Target, a bacterial GIY-YIG domain-containing protein: MCEEKFSPWVKWGKRNELPEIKFPGIYVCAVSKENLENDKFSWISEIAYIGMTNSKLGLKGRLKQFDNTIAGKTGHGGADRFRYKYQDYTKLINSLYVSVSCFECNVSSEQPSDLRVMGDVAKFEYDCFACFKDKYGQLPEFNEKKLSPKYSLTIARGKRS

Starting design, a 66-residue minibinder: QSLYAKHYDEFSQYQLQAFYDAYRKQAGDIPISDETLLKLFEEYYESDDDSESYDEFFRRYLRENQ

The predicted pose of the binder on its target:
């Protein structure tokens, strides 16, 4: 199973304490009324989003981009669905938890070994979707585009490349 | 195509455009090279200080680099 590859849960405010987040990888966001802090990762029903990055900015950059979006500083992507549903940022982050699975590589090197690691990240994202769907019969709420509207939606389909 | 397309996903490229728009808002017509803009973008996202918006970052940057 892929659960053992994830860090323990941390509250959103402690996301920069997560290990090795300068690297690419997978992050999982849960919204829970229960205190998940330092609980071992598992596929819990409170998981609302599974995200991935192979960007040079790593998981650290992606989590900061996510935070800017839910805080209303910028807007785009999956985090807009959080912002649409959870319009009070301070209240949201008191219930928002994150866990990561980091994949050490140098995105900019383009060495064969680094490219293979980036491929592993992409495959692992699909493995995570499969694990969650096996357990719950559906993807997390904010990974199901048909089920969750975006904050600040415009007629923006022509903006995607 | 931009240097960013190769090593940045679509989400990060979109954020970089928003970052540049914030620069222009604060700096007006003062030009900035792509190299400098990218360096600042990476510095913004490497920082542990998550308190600043793009606008606040550039107001501080411009003030400090007069």
């Amino acid at each position: 199973m892929c659960e053992e590859k994830f860090s323990p849960w941390v509250k959103w405010g402690k996301r920069n304490e997560l290990p090795e987040i300068k690297f690419p990888g997978i992050y999982v966001c849960a919204v829970s009324k229960e205190n998940l802090e330092n609980d071992k990762f598992s596929w819990i029903s409170e998981i609302a989003y599974i995200g991935m990055t192979n960007s040079k900015l790593g998981l650290k950059g992606r989590l900061k981009q996510f935070d800017n979006t839910i805080a209303g500083k910028t807007g785009h992507g999956g985090a807009d669905r959080f912002r649409y549903k959870y319009q009070d940022y301070t209240k949201l982050i008191n219930s928002l938890y994150v866990s990561v699975s980091c994949f050490e590589c140098n995105v900019s090197s383009e060495q064969p070994s680094d490219l293979r690691v980036m491929g592993d990240v992409a495959k692992f994202e699909y493995d995570c979707f499969a694990c969650f769907k096996d357990k719950y019969g559906q993807l997390p709420e904010f990974n199901e585009k048909k089920l969750s509207p975006k904050y600040s939606l415009t007629i923006a389909r022509g903006k995607r490349s | 195509q931009s240097l960013y397309a190769k090593h940045y996903d679509e989400f990060s490229q979109y954020q970089l455009q928003a970052f540049y728009d914030a620069y222009r808002k604060q700096a007006g017509d003062i030009p900035i090279s792509d190299e400098t803009l990218l360096k600042l973008f990476e510095e913004y996202y490497e920082s542990d200080d998550d308190s600043e918006s793009y606008d606040e970052f550039f107001r501080r940057y411009l003030r400090e680099n007069q």

The site centred on a target helix bearing K60, G61, R62, K64, Q65 and N68, flanked by loops carrying S55–L57 and K73–H76. It was rich in basic side chains, with L57 offering an exposed hydrophobic surface. The binder met it mainly through helix 1, helix 2 and the acidic loop that follows helix 2. All complexes were computer models, and the binding outcomes drawn from them are predictions, not measurements. Each variant was made from, and compared with, the leading design at the time, called the incumbent. Substitutions always refer to the binder.

The first variant combined F41→L with E46→D and was predicted to bind far more weakly than the starting design. In helix 2, F41 had rested against target L57, and E46 had made a hydrogen bond involving backbone with target K60. The variant could not be placed reliably on the target. Both side chains became smaller, and their effects could not be separated.

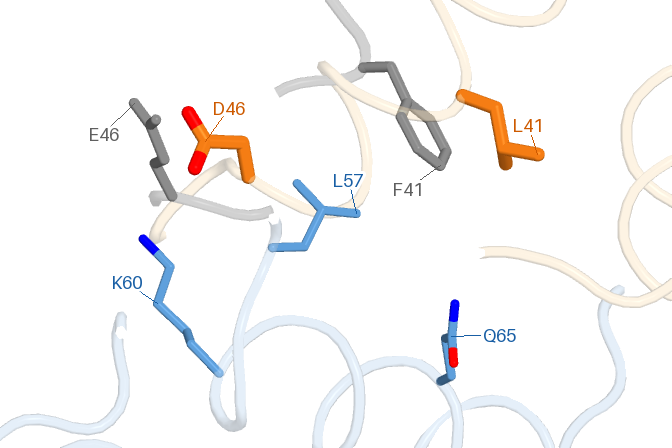
F41→L and E46→D near target L57, K60 and Q65, with old side chains in gray, new ones in orange and target residues in blue. Each close-up shows one of several predicted models, with close polar atoms joined by dashes; the discussion ignores those that don't recur across predictions.

Y8→V together with E46→Y was also expected to hurt severely. Y8, in helix 1, had lain against target K56 and L57, a surface that valine would cover less fully, while tyrosine at 46 removed a negative charge near target K60. No dependable binding mode emerged, and either change could have been responsible.

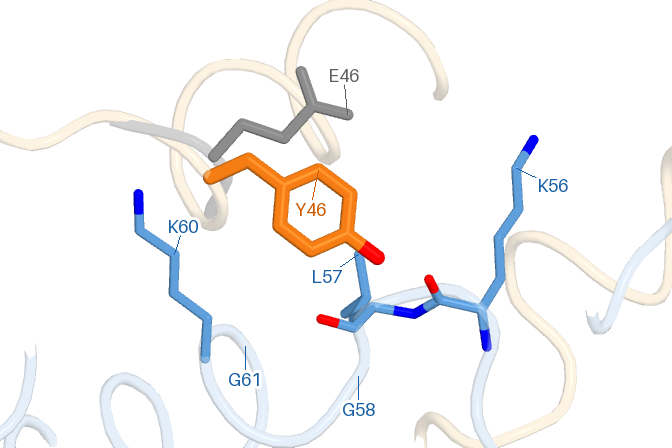
Y8→V and E46→Y laid onto the earlier pose, with a close view of E46→Y near target K56, L57 and K60.

F41→K, made alone, was predicted to destabilize the complex greatly. It put a charged, flexible side chain where an aromatic ring had touched target L57, and the binder's position became uncertain. Lysine probably covered the leucine poorly and brought positive charge to an already basic surface.

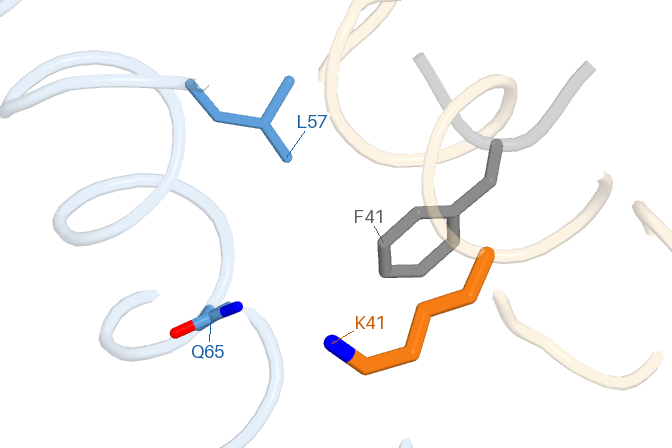
F41→K beside target L57 and Q65.

The variant carrying S12→H and Y14→L in helix 1 was expected to be a much weaker binder. S12 had hydrogen-bonded to target S55 and Q65, and Y14 had leaned on target H76. Histidine may have been too bulky for the serine's niche, but with paired changes and no trustworthy model of the complex, this remained conjecture.

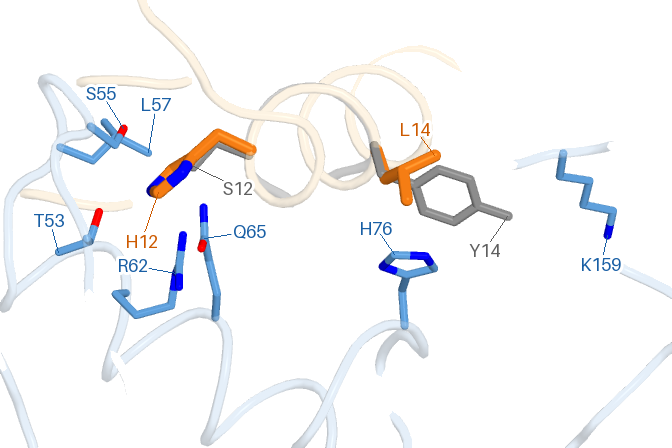
S12→H and Y14→L laid onto the earlier pose, near target S55, R62, Q65 and H76.

S12→D was predicted to bind more tightly. Aspartate kept the hydrogen bonds to target S55 and Q65 and added a salt bridge to target R62. A short acidic side chain apparently fitted the same polar niche while complementing the neighbouring charge. This variant became the incumbent.

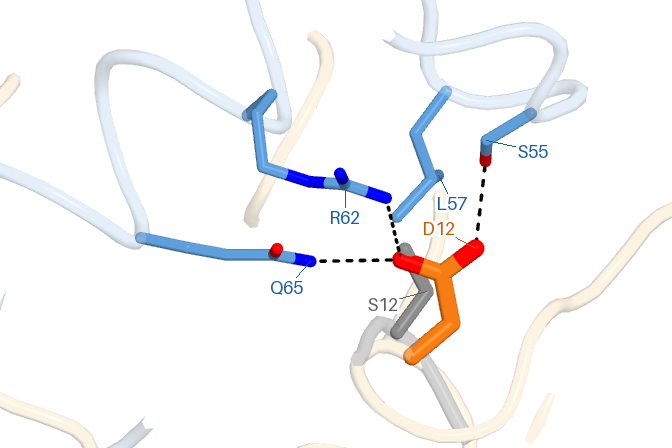
S12→D among target S55, L57, R62 and Q65.

On that background, F11→Q was expected to help. In helix 1, the phenylalanine had touched target R62, Q65 and H76. Glutamine retained only the contact with R62, while binder Y14 gained a hydrogen bond to the backbone of target G75. The contacts did not clearly explain the gain, although a flexible amide may have suited these polar surroundings better than a ring. Q11 was carried forward with D12.

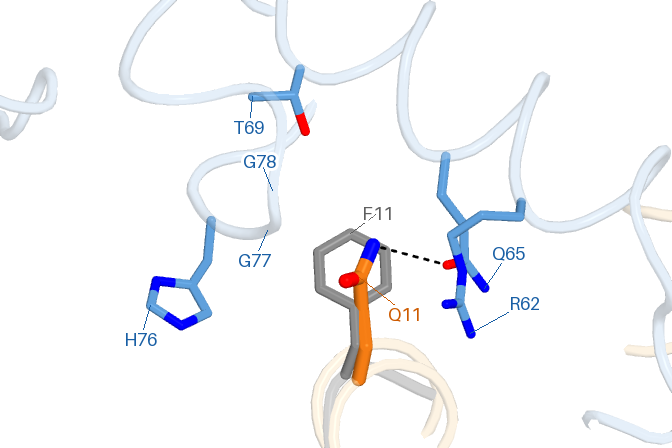
F11→Q near target R62, Q65 and H76.

S53→E, in the loop after helix 2, was predicted to weaken binding. Like serine, glutamate lay against target K73, but it formed no salt bridge there. Binder S51 lost its backbone hydrogen bond to K73, binder D50 its packing against target K64, and binder Y14 its bond to target G75. The larger residue may have disturbed the seating of the loop, and it was not kept.

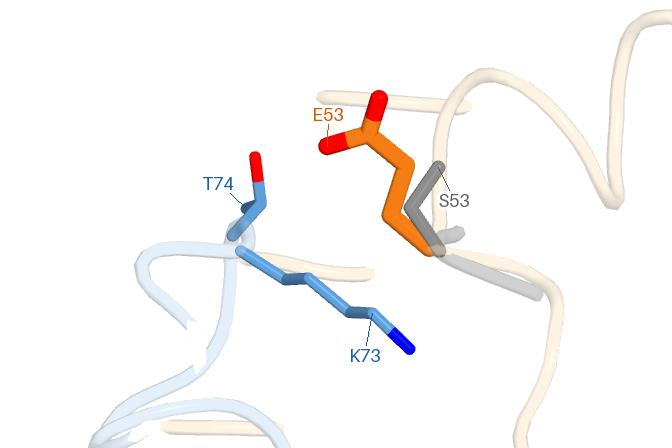
S53→E beside target K73 and T74.

Y14→E was expected to make little difference. The tyrosine had hydrogen-bonded to the backbone of target G75 and rested on G75 and H76, whereas glutamate made no lasting contact. Those interactions therefore seemed dispensable, which also argued against the G75 bond as the source of the gain from F11→Q. The incumbent stood.

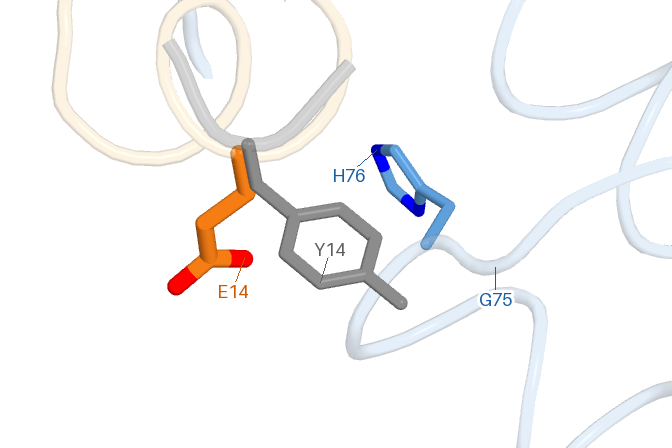
Y14→E near target G75 and H76.

Y4→Q and D9→W together were predicted to stabilize the complex. Position 4, in the N-terminal loop, made no persistent contact before or after. At position 9 in helix 1, a salt bridge to target R62 gave way to tryptophan packing against target K56 and L57. Binder H7 moved from target V107 and S108 to L115 and M118, and binder Y8 took over its backbone hydrogen bond to K56. Covering the leucine and the aliphatic part of the lysine with an indole was a plausible source of the gain, though neither substitution was tested alone. Both entered the new incumbent.

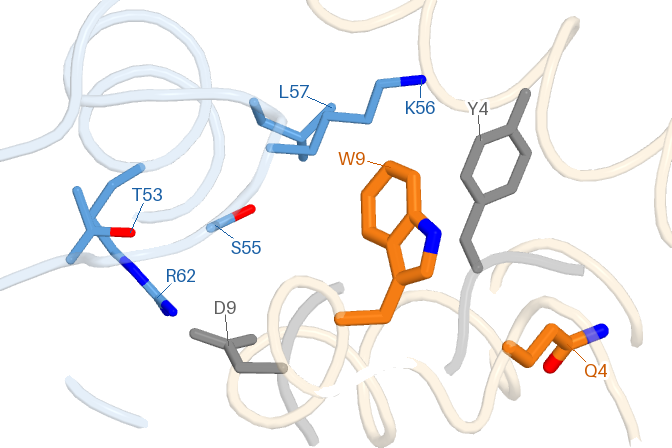
D9→W and Y4→Q, with target K56, L57 and R62 among the residues drawn.

With Q11→T, the design was expected to be a far weaker binder. In the new incumbent, Q11 reached the backbone of target M52 and N54 with hydrogen bonds, lay against T53 and made a backbone hydrogen bond with R62. Threonine only grazed target S55 and R62. Despite some new packing elsewhere, the binder also lost the links from K6 to target E110, H7 to L115 and Y8 to the K56 backbone. Polarity alone was evidently insufficient, and glutamine's reach probably mattered.

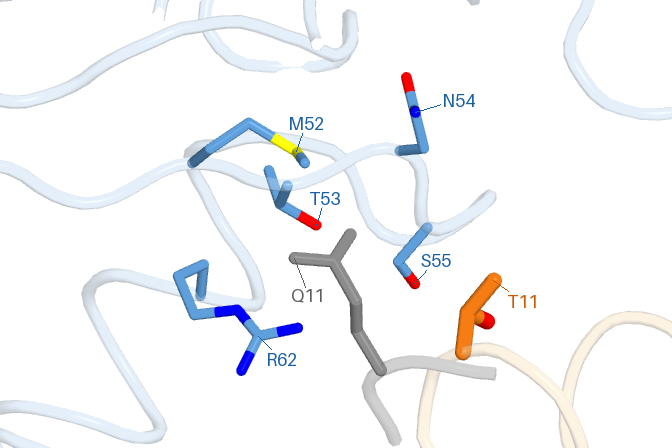
Q11→T near target M52, T53, N54 and R62.

S51→D left predicted binding essentially unchanged. This loop serine had made a backbone hydrogen bond with target K73. Aspartate scarcely reached that residue, and binder D50 lost its salt bridge to target K64. The added negative charge may have offset these losses on a basic surface, but with no net benefit S51 was retained.

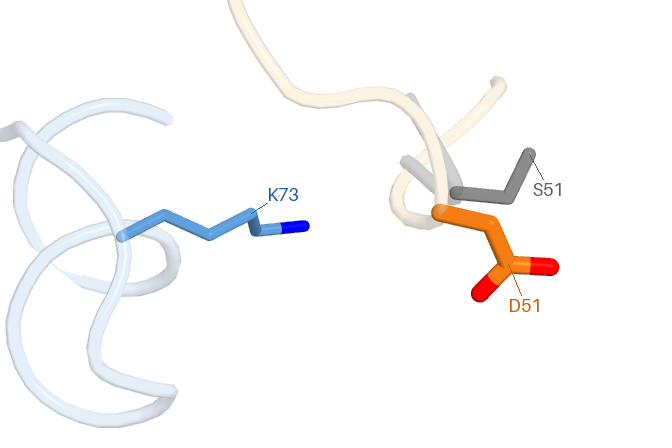
S51→D beside target K73.

Y44→I in helix 2 was predicted to destabilize the complex severely. The tyrosine had lain along target K64, made a backbone hydrogen bond with it and hydrogen-bonded to target N68. The variant found no convincing placement. Isoleucine has neither the flat ring nor the distant hydroxyl, which likely let tyrosine engage both residues.

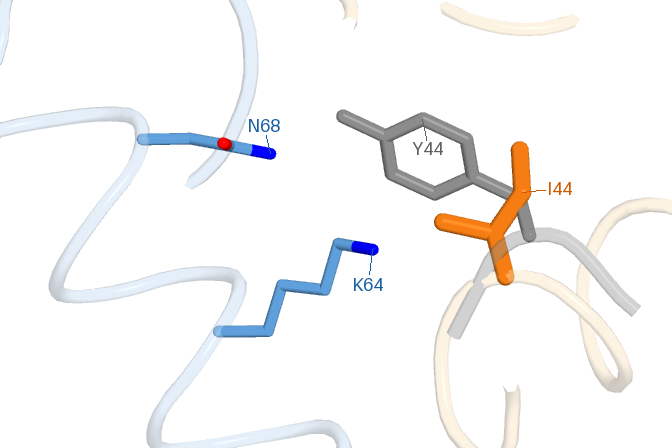
Y44→I laid onto the earlier pose, beside target K64 and N68.

At the next position, Y45→A was expected to hurt greatly. Y45 had spanned target L57, G61, K64 and Q65, occupying the space left open by the glycine's lack of a side chain. A methyl group would leave most of that space empty, and the model no longer settled on a credible complex.

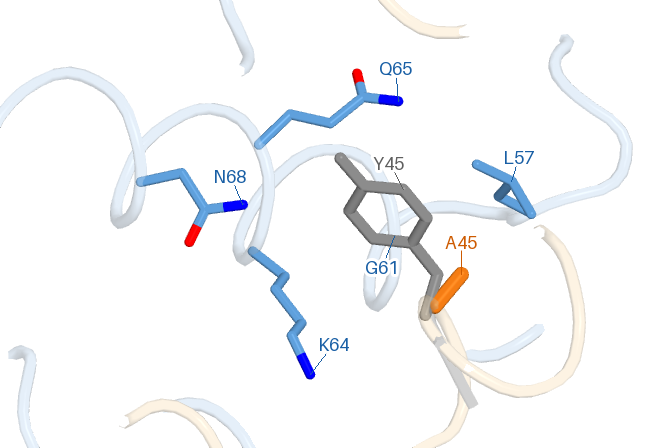
Y45→A laid onto the earlier pose, near target L57, G61, K64 and Q65.

Y45→L was likewise predicted to bind much more weakly, again without a well-defined binding mode. Leucine offered more hydrophobic bulk than alanine yet could not stand in for tyrosine. Together, these variants suggested that the surface over target G61 called for a large, flat side chain.

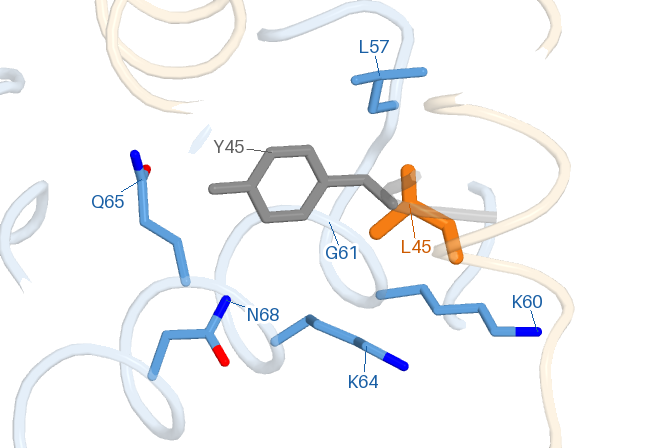
Y45→L among target L57, G61, K64 and Q65.

The pair H7→Q and D50→N was expected to yield a weaker binder. In helix 1, H7 had touched target E110, L115 and M118, of which glutamine kept only M118. In the loop, asparagine preserved the backbone hydrogen bond with target K73 and lay against K64, but gave up the salt bridges to target R15 and K64. Binder Q11 also lost its bond to target M52. Any relief of repulsion between D50 and target D67 apparently failed to compensate, and the cost could not be divided between the substitutions.

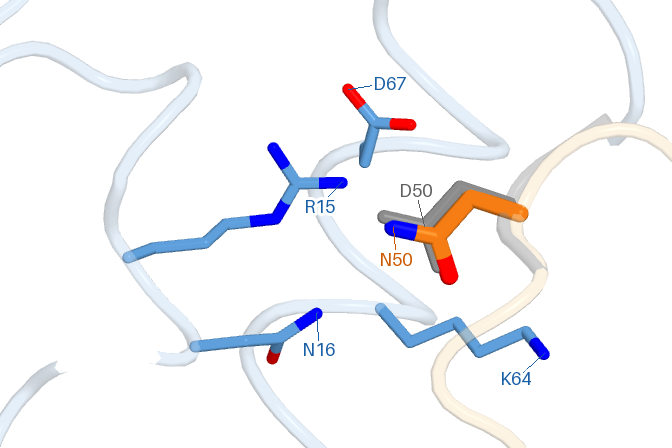
D50→N, from the variant also carrying H7→Q, near target R15, N16, K64 and D67.

H7→Y by itself was predicted to weaken binding sharply. Tyrosine held none of the histidine's contacts with target E110, L115 and M118, and binder Q11 exchanged its bond to the backbone of target M52 for one to T53. The compact imidazole seemed to fit this patch in a way that the larger ring, and perhaps the flexible glutamine, did not.

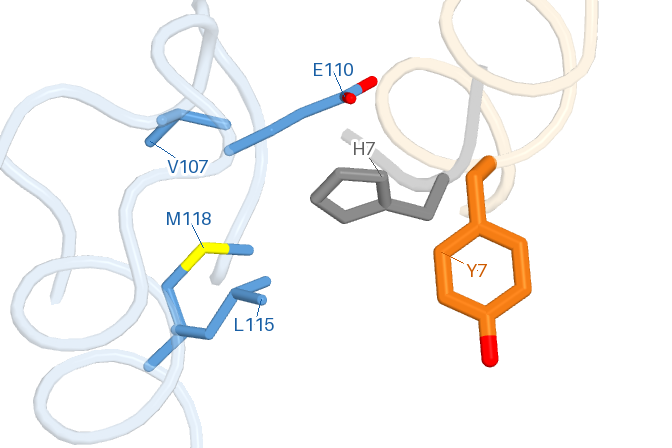
H7→Y near target V107, E110, L115 and M118.

K6→H combined with Y8→S was expected to hurt badly. Histidine lost the salt bridge that K6, just ahead of helix 1, had made with target E110. Y8 had bonded to the backbone of target K56 and rested on K56, V107 and S108, whereas serine hydrogen-bonded to target N54 and touched S55. The binder shifted, and although Q11 gained contacts with target R62, H7 left target L115 and W9 left K56 and L57. The new polar contacts seemed a poor exchange for the lost packing and charge pair, but neither substitution was isolated.

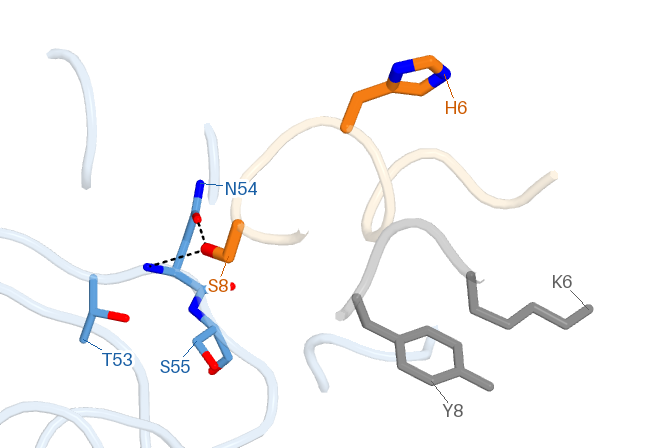
K6→H and Y8→S near target T53, N54 and S55, with the old binder laid onto the new pose.

E10→Q was predicted to be about neutral. Neither side chain at this helix 1 position engaged the target consistently, so the charge probably mattered little. Binder H7 lost its contact with target L115 at no evident cost, and the incumbent was kept.

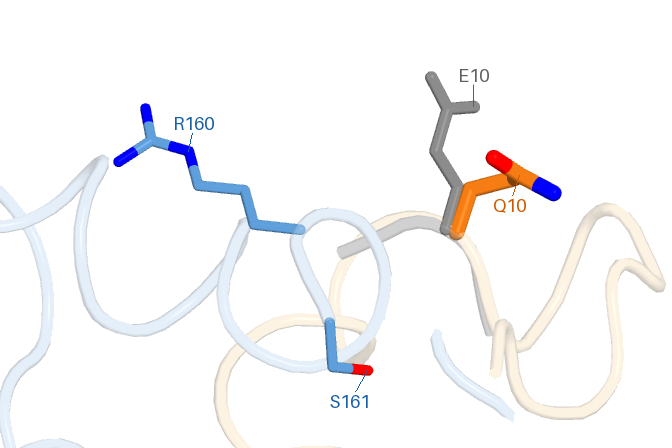
E10→Q with target R160 and S161.

S53→Y with Y54→L was predicted to bind far more weakly. S53 had only brushed target K73, whereas tyrosine hydrogen-bonded to target D67 and Y89 and also touched N68, A71 and K73. At the start of helix 3, leucine kept the contact of Y54 with target T74 and added packing and a backbone hydrogen bond with N68. Binder A18 and D55 gained contacts with target T74 and K73, respectively. However, the binder moved, breaking the links from its K6, H7 and Y8 to target E110, L115 and the K56 backbone. Gains at one end of the interface seemed to have displaced the other, although the share of each substitution was unknown.

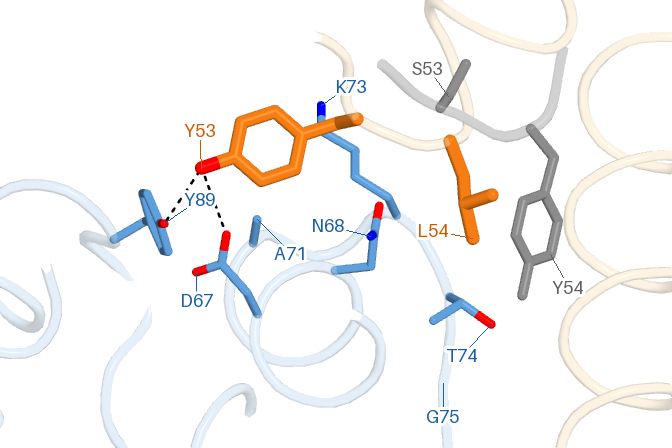
S53→Y and Y54→L near target D67, N68, K73, T74 and Y89.

The best design overall carried Y4→Q, D9→W, F11→Q and S12→D. Its interface was modelled with confidence, and it was expected to be a far stronger binder than the starting design.

Final design: QSLQAKHYWEQDQYQLQAFYDAYRKQAGDIPISDETLLKLFEEYYESDDDSESYDEFFRRYLRENQ

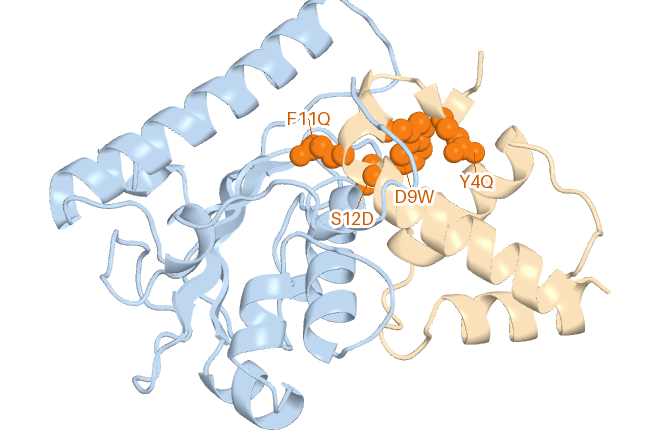
The whole final complex, with the target in pale blue, the binder in pale orange and side chains that differ from the start as orange spheres.

Taken together, the predictions favored aromatic cover of the target surface from K56 to Q65. Single substitutions gave the clearest support to binder F41 against target L57, Y45 over G61, and Y44 along K64 and N68. Y8 and W9 against target K56 were supported only by paired changes. The polar niche next to this surface favored a long amide at binder position 11, reaching the target backbone at M52 and N54, and a short acid at 12, bonding to S55 and Q65, although its salt bridge to R62 did not persist in the final model. Histidine was preferred at 7, against target E110, L115 and M118, as was a small residue at 53.

The favored design also paired binder K6 with target E110, E42 with K56, D48 with K60, and D50 with R15 and K64, though none of these binder residues was varied alone. Positions 10, 14 and 51 tolerated the changes tried, and extra acids at 14, 51 and 53 brought no predicted benefit despite the basic site. The predictions argued against shrinking or charging the helix 2 aromatics, shortening Q11, enlarging H7, and adding contacts near target K73 at the price of unseating helix 1.